# A nanobody against a RelE/StbE toxin

Our starting design is a nanobody that lies along a strand near the N-terminus of its target, a bacterial RelE/StbE replicon stabilization toxin.

Here is the target: MSYELAFLDEALKEWRKLDSTMRDQFKAKLAERLENPNIPSARLHGAKERYKIKLRSAGYRLVYEVRDLELLVLVVAVGKRERNEIYKTAARRKAD

And here is the starting nanobody: EVQLVESGGGLVQPGGSLRLSCAASGYYLVNPTEGWYRQAPGKGREFVAAINSDGSTDYADSVKGRFTISRDNSKNTVYLQMNSLRAEDTAVYYCAARRPRRPSFQYWGQGTQVTVSS

The two are predicted to dock like this:
């Protein structure tokens, strides 16, 4: 059974502000991650259940948390990687 | 976690109308089925209406033609428009949500009272 997708409310607001090209690129990468979301190379330092997706050419990042018992991929933050602000923002957001 | 909060219940005369709202917060589920159930005193919880992720809808026979379920994804809110209300519609109305690959509804609101009386 593959994982299902959800967003924190604040991450959804950020997602809706993306232009359609960036949103489509993230959708494609998320679809791949839902089949196997615990990718070690994407794991955030200091966060066991959190991972990143990068849009290489755009400098955008998406942070998600994996809830294995619920089979859920929860998007925590979406934004530009300006001086690591996206990761600081994600760290302040709790999924529980 | 997903939190569902109903509003819009109250006292209404037979033949009247009410619009229930269900606001979701916490997690925004992608492609959920959302719905309404109701429970009258001394009775079991019964299905009223559902709206699927593709926008298709299902209704209990007892409410077809009188109730309309709708969804505003920008507000993360589901509505139940109830017209031509009857005394038998008196119940606590519960909002519910189901993830697309689960067989049953997992998330429930606390309920809002609808009373149809003269």
């Amino acid at each position: 059974m593959s994982y299902e997708l959800a967003f924190l409310d604040e991450a959804l607001k950020e997602w809706r502000k993306l232009d359609s090209t960036m949103r489509d690129q993230f959708k494609a990468k998320l679809a791949e991650r839902l089949e196997n979301p615990n990718i070690p190379s994407a794991r955030l330092h200091g966060a066991k259940e959190r991972y990143k997706i990068k849009l290489r050419s755009a400098g955008y990042r998406l942070v998600y948390e994996v809830r294995d018992l619920e089979l859920l991929v929860l998007v925590v933050a979406v934004g530009k990687r300006e001086r690591n602000e996206i990761y600081k923002t994600a760290a302040r957001r709790k999924a529980d | 976690e997903v939190q569902l909060v109903e509003s819009g219940g109250g006292l209404v005369q037979p033949g009247g109308s009410l619009r229930l709202s269900c606001a979701a917060s916490g997690y925004y589920l992608v492609n959920p089925t959302e719905g309404w159930y109701r429970q009258a005193p001394g009775k079991g919880r019964e299905f009223v209406a559902a709206i699927n992720s593709d926008g298709s809808t299902d209704y209990a026979d007892s409410v077809k033609g009188r109730f309309t379920i709708s969804r505003d994804n920008s507000k993360n809110t589901v509505y139940l428009q109830m017209n031509s209300l009857r005394a038998e519609d008196t119940a606590v109305y519960y909002c519910a949500a189901r993830r697309p690959r689960r067989p049953s509804f997992q998330y429930w609101g606390q309920g809002t009272q609808v009373t149809v009386s003269s």

We number each chain sequentially, without an antibody numbering scheme. Every structure and every effect on binding we discuss comes from computation, not experiment.

In CDR1, the binder's Gly26, Tyr28 and Val30 form backbone hydrogen bonds with the target's Asp9, Phe7 and Leu5, much as neighboring strands do in a sheet. The binder's Tyr27 rests on a largely hydrophobic patch nearby. CDR3 gathers around the target's Glu4, which forms a salt bridge with the binder's Arg99, and the framework reaches the target's Arg16.

Each design changes the best one so far, which we call the baseline.

## Tyr27Trp

Tyr27Trp, in CDR1, is predicted to be strongly favorable for binding. The tyrosine lies against the target's Leu8, Leu72, Leu74 and Ala95, and hydrogen-bonds to Arg67 and the Ala95 backbone. Tryptophan gives up those bonds and Leu8, keeps the other packing, and leans on Arg67. A broader ring probably suits this patch better than a hydroxyl does. This becomes our baseline.

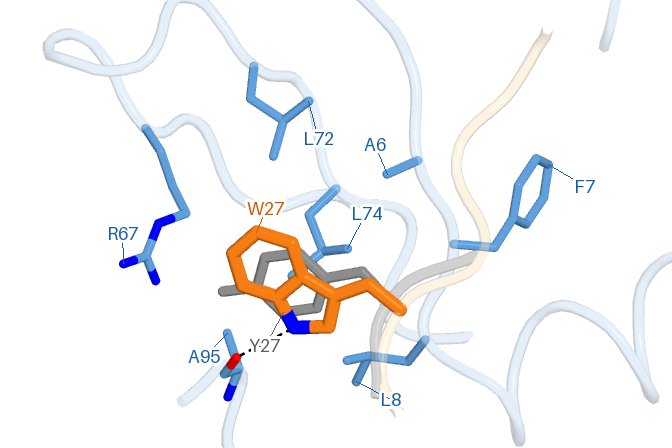
Tyr27Trp, with the old side chain gray, the new one orange, and target residues including Arg67, Leu72 and Leu74 blue. Here and below, any dashes link polar atoms that lie close in one sampled model; a bond that most other predictions lack is treated as absent in the text.

## Tyr28Trp and Pro100Arg

Next, consider Tyr28Trp in CDR1 with Pro100Arg in CDR3, a pair that impairs predicted binding. Tryptophan keeps the backbone bond to the target's Phe7 but loses tyrosine's packing against Phe7 and Leu12. Arginine only grazes the target's Glu4, where proline sat snugly. Elsewhere, the binder's Trp27 shifts from the target's Arg67 toward Ala6 and Leu8, and the binder's Arg101 loses its hydrogen bonds. Either substitution could contribute, and we keep neither.

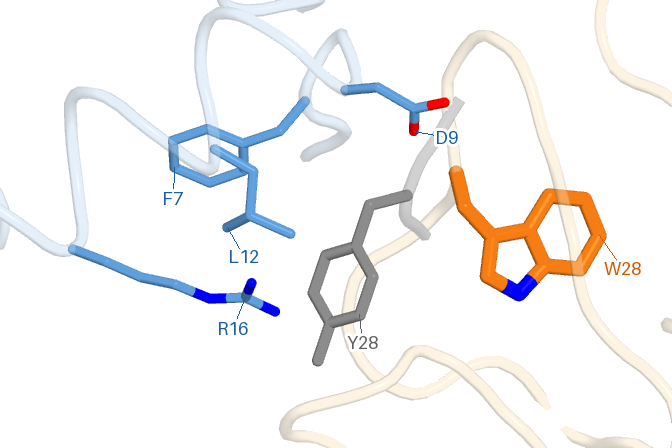
Tyr28Trp beside the target's Phe7, Asp9, Leu12 and Arg16.

## Pro100Gly and Arg102Asn

We can label Pro100Gly with Arg102Asn, both in CDR3, as strongly affinity-reducing in the model. Glycine trades proline's packing against the target's Glu4 for a backbone hydrogen bond. Asparagine loses arginine's light touch on the target's Glu4 and Glu70. A floppier loop or less positive charge near those acids could be responsible. The baseline stands.

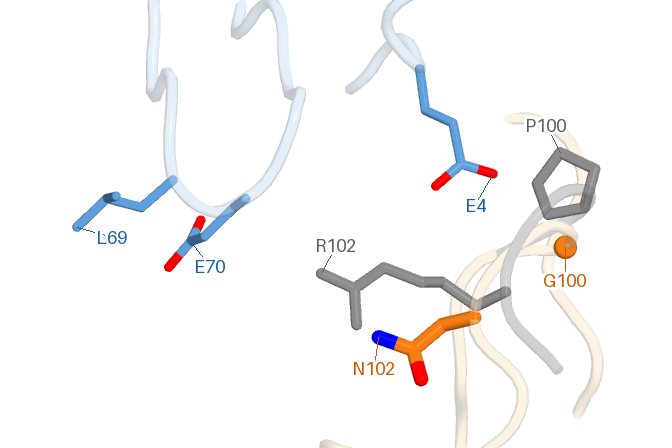
Pro100Gly and Arg102Asn with the target's Glu4, Leu69 and Glu70.

## Val30Phe and Pro100Asn

After Val30Phe in CDR1 and Pro100Asn in CDR3, predicted affinity is sharply reduced. Phenylalanine keeps valine's backbone bond and its packing against the target's Leu5 and Phe7, while asparagine merely brushes the target's Glu4. Losing proline's fit may matter, but so may the added bulk at position 30. We set both aside.

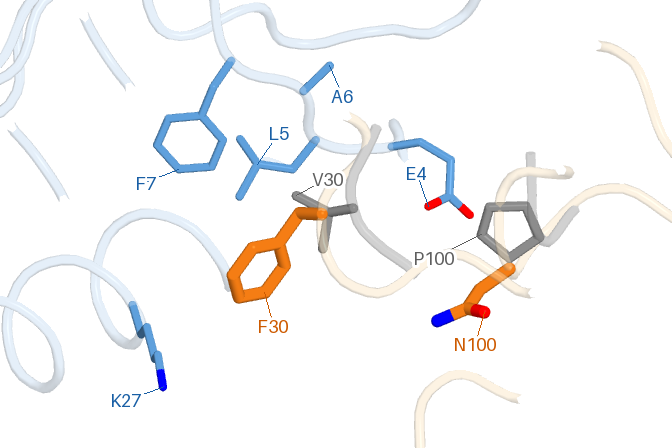
Val30Phe and Pro100Asn with the target's Glu4, Leu5, Phe7 and Lys27.

## Arg101Ile

In this model, Arg101Ile in CDR3 appears to leave the nanobody worse at binding. Isoleucine preserves the backbone bond and packing at the target's Glu4, and adds contact with Leu71, but its side chain cannot hydrogen-bond to Ser2. That polar link seems worth more than the extra hydrophobic contact, so arginine stays.

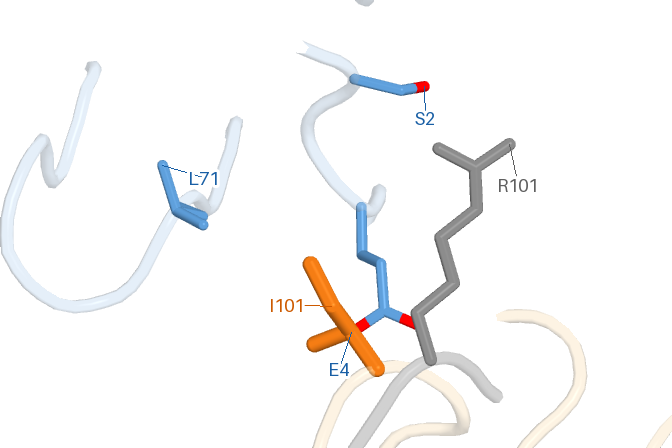
Arg101Ile with the target's Ser2, Glu4 and Leu71.

## Leu29Ala

Leu29Ala, in CDR1, comes out as strongly unfavorable for predicted binding. Leucine only skims the target's Leu5 and Ala6, yet with alanine the complex cannot be placed reliably. Such faint contacts hardly explain this. Perhaps leucine shapes the stretch that pairs with the target's strand. We keep it.

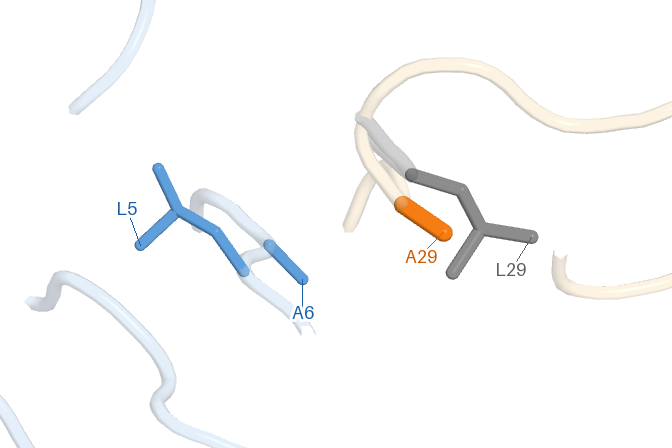
Leu29Ala beside the target's Leu5 and Ala6.

## Trp27Tyr and Ser104Thr

Now look at Trp27Tyr in CDR1 with Ser104Thr in CDR3, which together weaken modelled binding. Tyrosine regains its contact with the target's Leu8 and its hydrogen bonds to Arg67 and Ala95. Neither residue at position 104 engages the target consistently. Our first design compares these rings alone, so the reversion is the likely cause. The baseline holds.

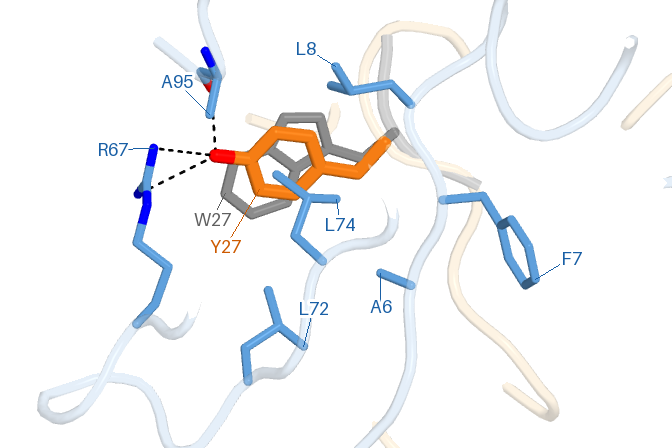
Trp27Tyr among target residues including Leu8, Arg67, Leu72, Leu74 and Ala95.

## Leu29Ser

Leu29Ser earns the label strongly affinity-reducing, as a prediction. A small polar side chain replaces leucine next to the target's Leu5 and Ala6, and the binding pose becomes uncertain. As with alanine, missing hydrophobic bulk may unsettle CDR1. Leucine remains.

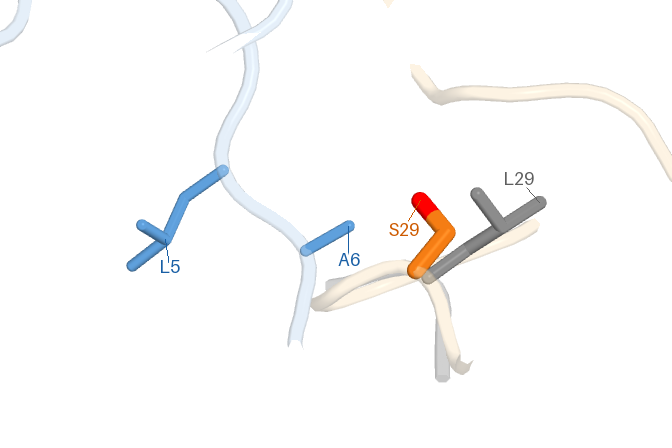
Leu29Ser beside the target's Leu5 and Ala6.

## Trp27Phe and Tyr28Arg

With Trp27Phe and Tyr28Arg in CDR1, expected affinity falls steeply. The design shrinks the ring against the target's Leu72 and Leu74, and puts a charge in place of the ring against Phe7 and Leu12. Both could erode hydrophobic packing, but no dependable pose emerges, and we cannot separate their effects. Neither is carried forward.

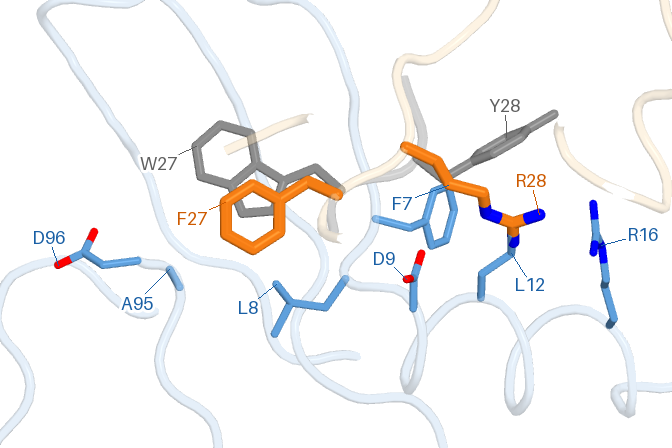
Trp27Phe and Tyr28Arg laid onto the earlier design's pose, with target residues including Phe7, Leu8, Leu12 and Ala95.

## Tyr28Trp

The model suggests that Tyr28Trp alone leaves the nanobody much worse at binding. Tyrosine fits against the target's Phe7 and Leu12, whereas tryptophan yields no trustworthy arrangement. The larger ring may not fit here. Why the penalty is milder alongside Pro100Arg is unclear. We keep tyrosine.

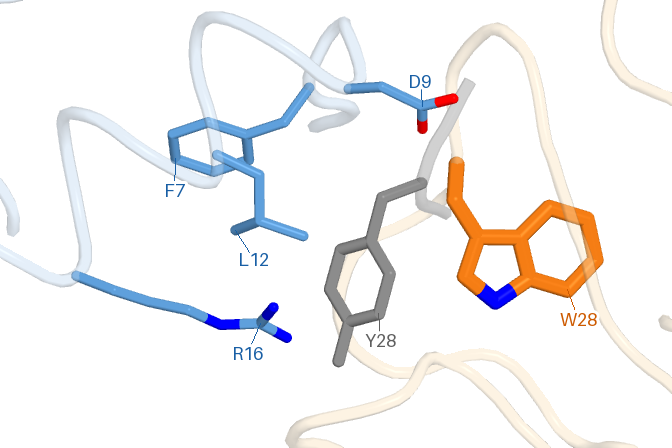
Tyr28Trp with the target's Phe7, Asp9, Leu12 and Arg16.

## Arg99His

For Arg99His, in CDR3, the prediction is strongly unfavorable. Arginine forms the salt bridge with the target's Glu4, lies against Leu72, and hydrogen-bonds to the backbone of Glu70 and Leu71. With histidine, the model cannot settle on a pose. Shorter and mostly neutral, it probably cannot span those partners. The baseline is unchanged.

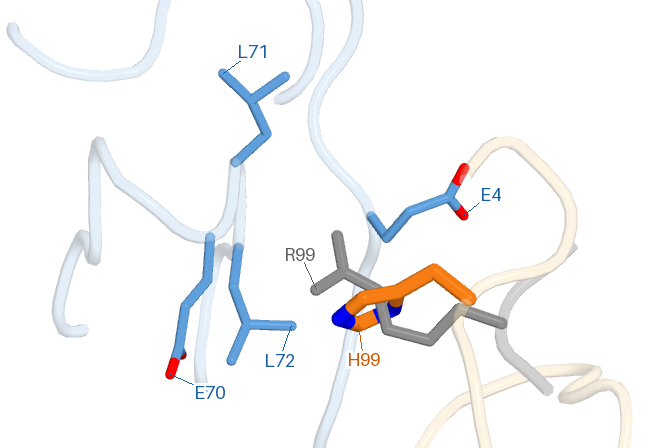
Arg99His with the target's Glu4, Glu70, Leu71 and Leu72.

## Ser53Gly and Asp54Glu

Consider Ser53Gly with Asp54Glu in CDR2, a pair that improves predicted binding. Neither position holds a lasting contact with the target, before or after, so contacts offer no explanation. Loop shape may be involved, though we cannot credit either substitution individually. Both join the baseline.

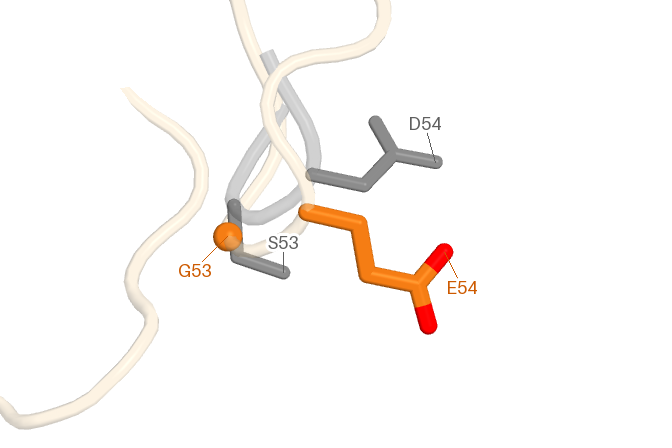
Ser53Gly and Asp54Glu, with no target residue close enough to draw.

## Asp58Glu

We can call Asp58Glu, in CDR2, roughly affinity-neutral in the model. The side chain lengthens but keeps its charge, and neither version engages the target. With no clear gain, we stay with aspartate.

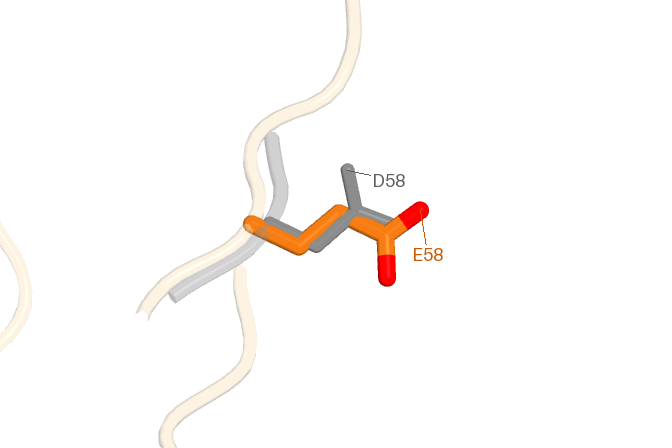
Asp58Glu, with no target residue near enough to show.

## Leu29Arg

Computed affinity after Leu29Arg is greatly reduced. Leucine's slight contact with the target's Leu5 and Ala6 again gives way to an uncertain pose. Arginine is large, so size alone seems insufficient. Taken with alanine and serine, this suggests that CDR1 needs both bulk and hydrophobicity here. We retain leucine.

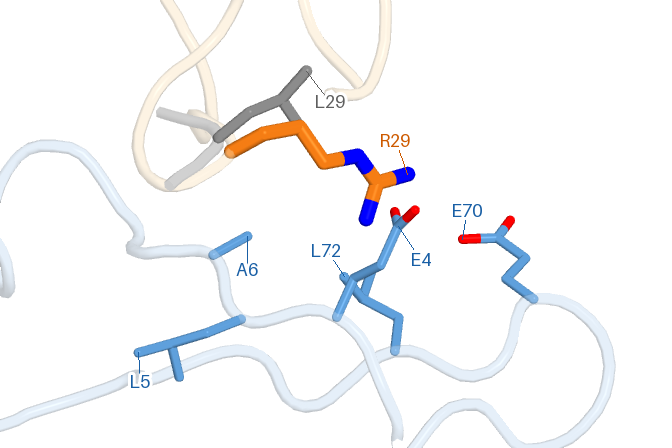
Leu29Arg with the target's Glu4, Leu5, Ala6, Glu70 and Leu72.

## Pro32Ala

In this model, Pro32Ala in CDR1 appears to make the nanobody better at binding. Neither residue maintains contact with the target, so the reason is not evident. Removing proline's constraint might let the preceding residues settle along the target's strand. Alanine enters the baseline.

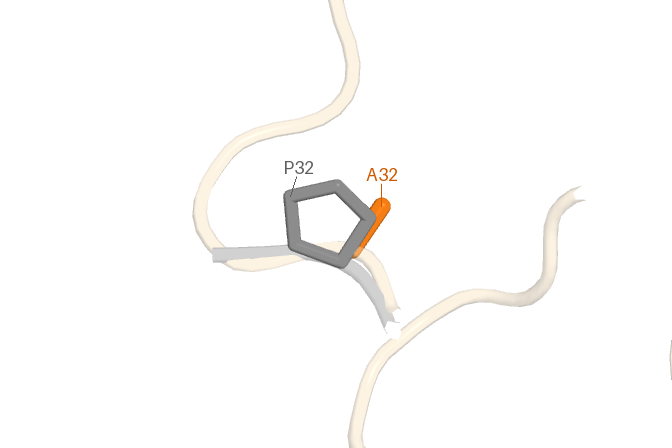
Pro32Ala, with no target residue close enough to draw.

## Arg99Val

Arg99Val, in CDR3, is computed to be strongly unfavorable. Valine still touches the target's Glu4, but loses the salt bridge, the Leu72 contact and the hydrogen bonds to the Glu70 and Leu71 backbone. The binder's Arg101 gains packing against the target's Ser2, evidently too little to compensate. As with histidine, reach and charge seem to be missing. Arginine stays.

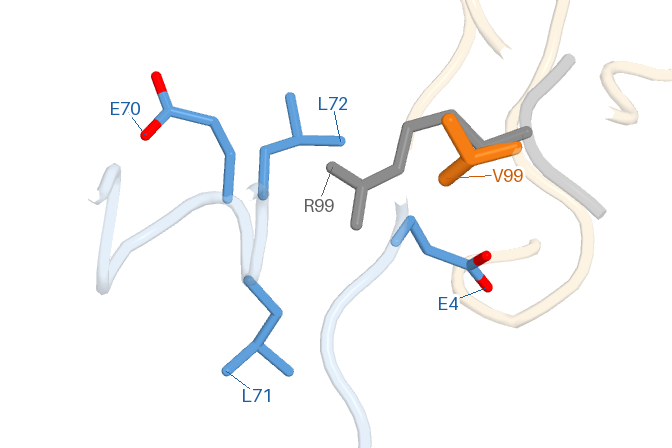
Arg99Val with the target's Glu4, Glu70, Leu71 and Leu72.

## The resulting design

Our best design carries Tyr27Trp, Pro32Ala, Ser53Gly and Asp54Glu, and is predicted to bind far better than the start.

Here is its sequence: EVQLVESGGGLVQPGGSLRLSCAASGWYLVNATEGWYRQAPGKGREFVAAINGEGSTDYADSVKGRFTISRDNSKNTVYLQMNSLRAEDTAVYYCAARRPRRPSFQYWGQGTQVTVSS

Its interface is modelled with confidence and retains the CDR1 backbone pairing and the CDR3 grip on the target's Glu4. The binder's Glu1 and Trp27 also meet the target's Asp96, and framework residues Asn73, Ser74 and Asn76 hydrogen-bond to the target's Arg16.

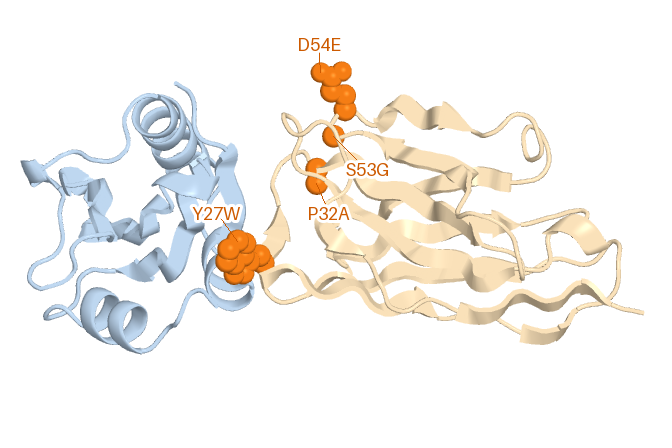
The whole final complex, with the target pale blue, the binder pale orange, and side chains that differ from the start as orange spheres.

## What this target wants from a binder

The predictions favor a CDR1 that pairs its backbone with the target's Leu5, Phe7 and Asp9. Along that loop, they favor tryptophan at 27 against the target's Arg67, Leu72 and Leu74, tyrosine at 28 against Phe7 and Leu12, and leucine at 29 despite its meager contact. Valine serves at 30, where the only alternative comes paired with another substitution.

In CDR3, they favor arginine at 99 for the target's Glu4 and nearby backbone, and arginine at 101 for its Ser2. Proline at 100 and arginine at 102 look prudent to keep, though neither is changed alone. Away from the interface, they favor alanine at 32 and the pairing of glycine at 53 with glutamate at 54.

They argue against a larger ring at 28, small or charged side chains at 29, and shorter, uncharged replacements for the arginines at 99 and 101.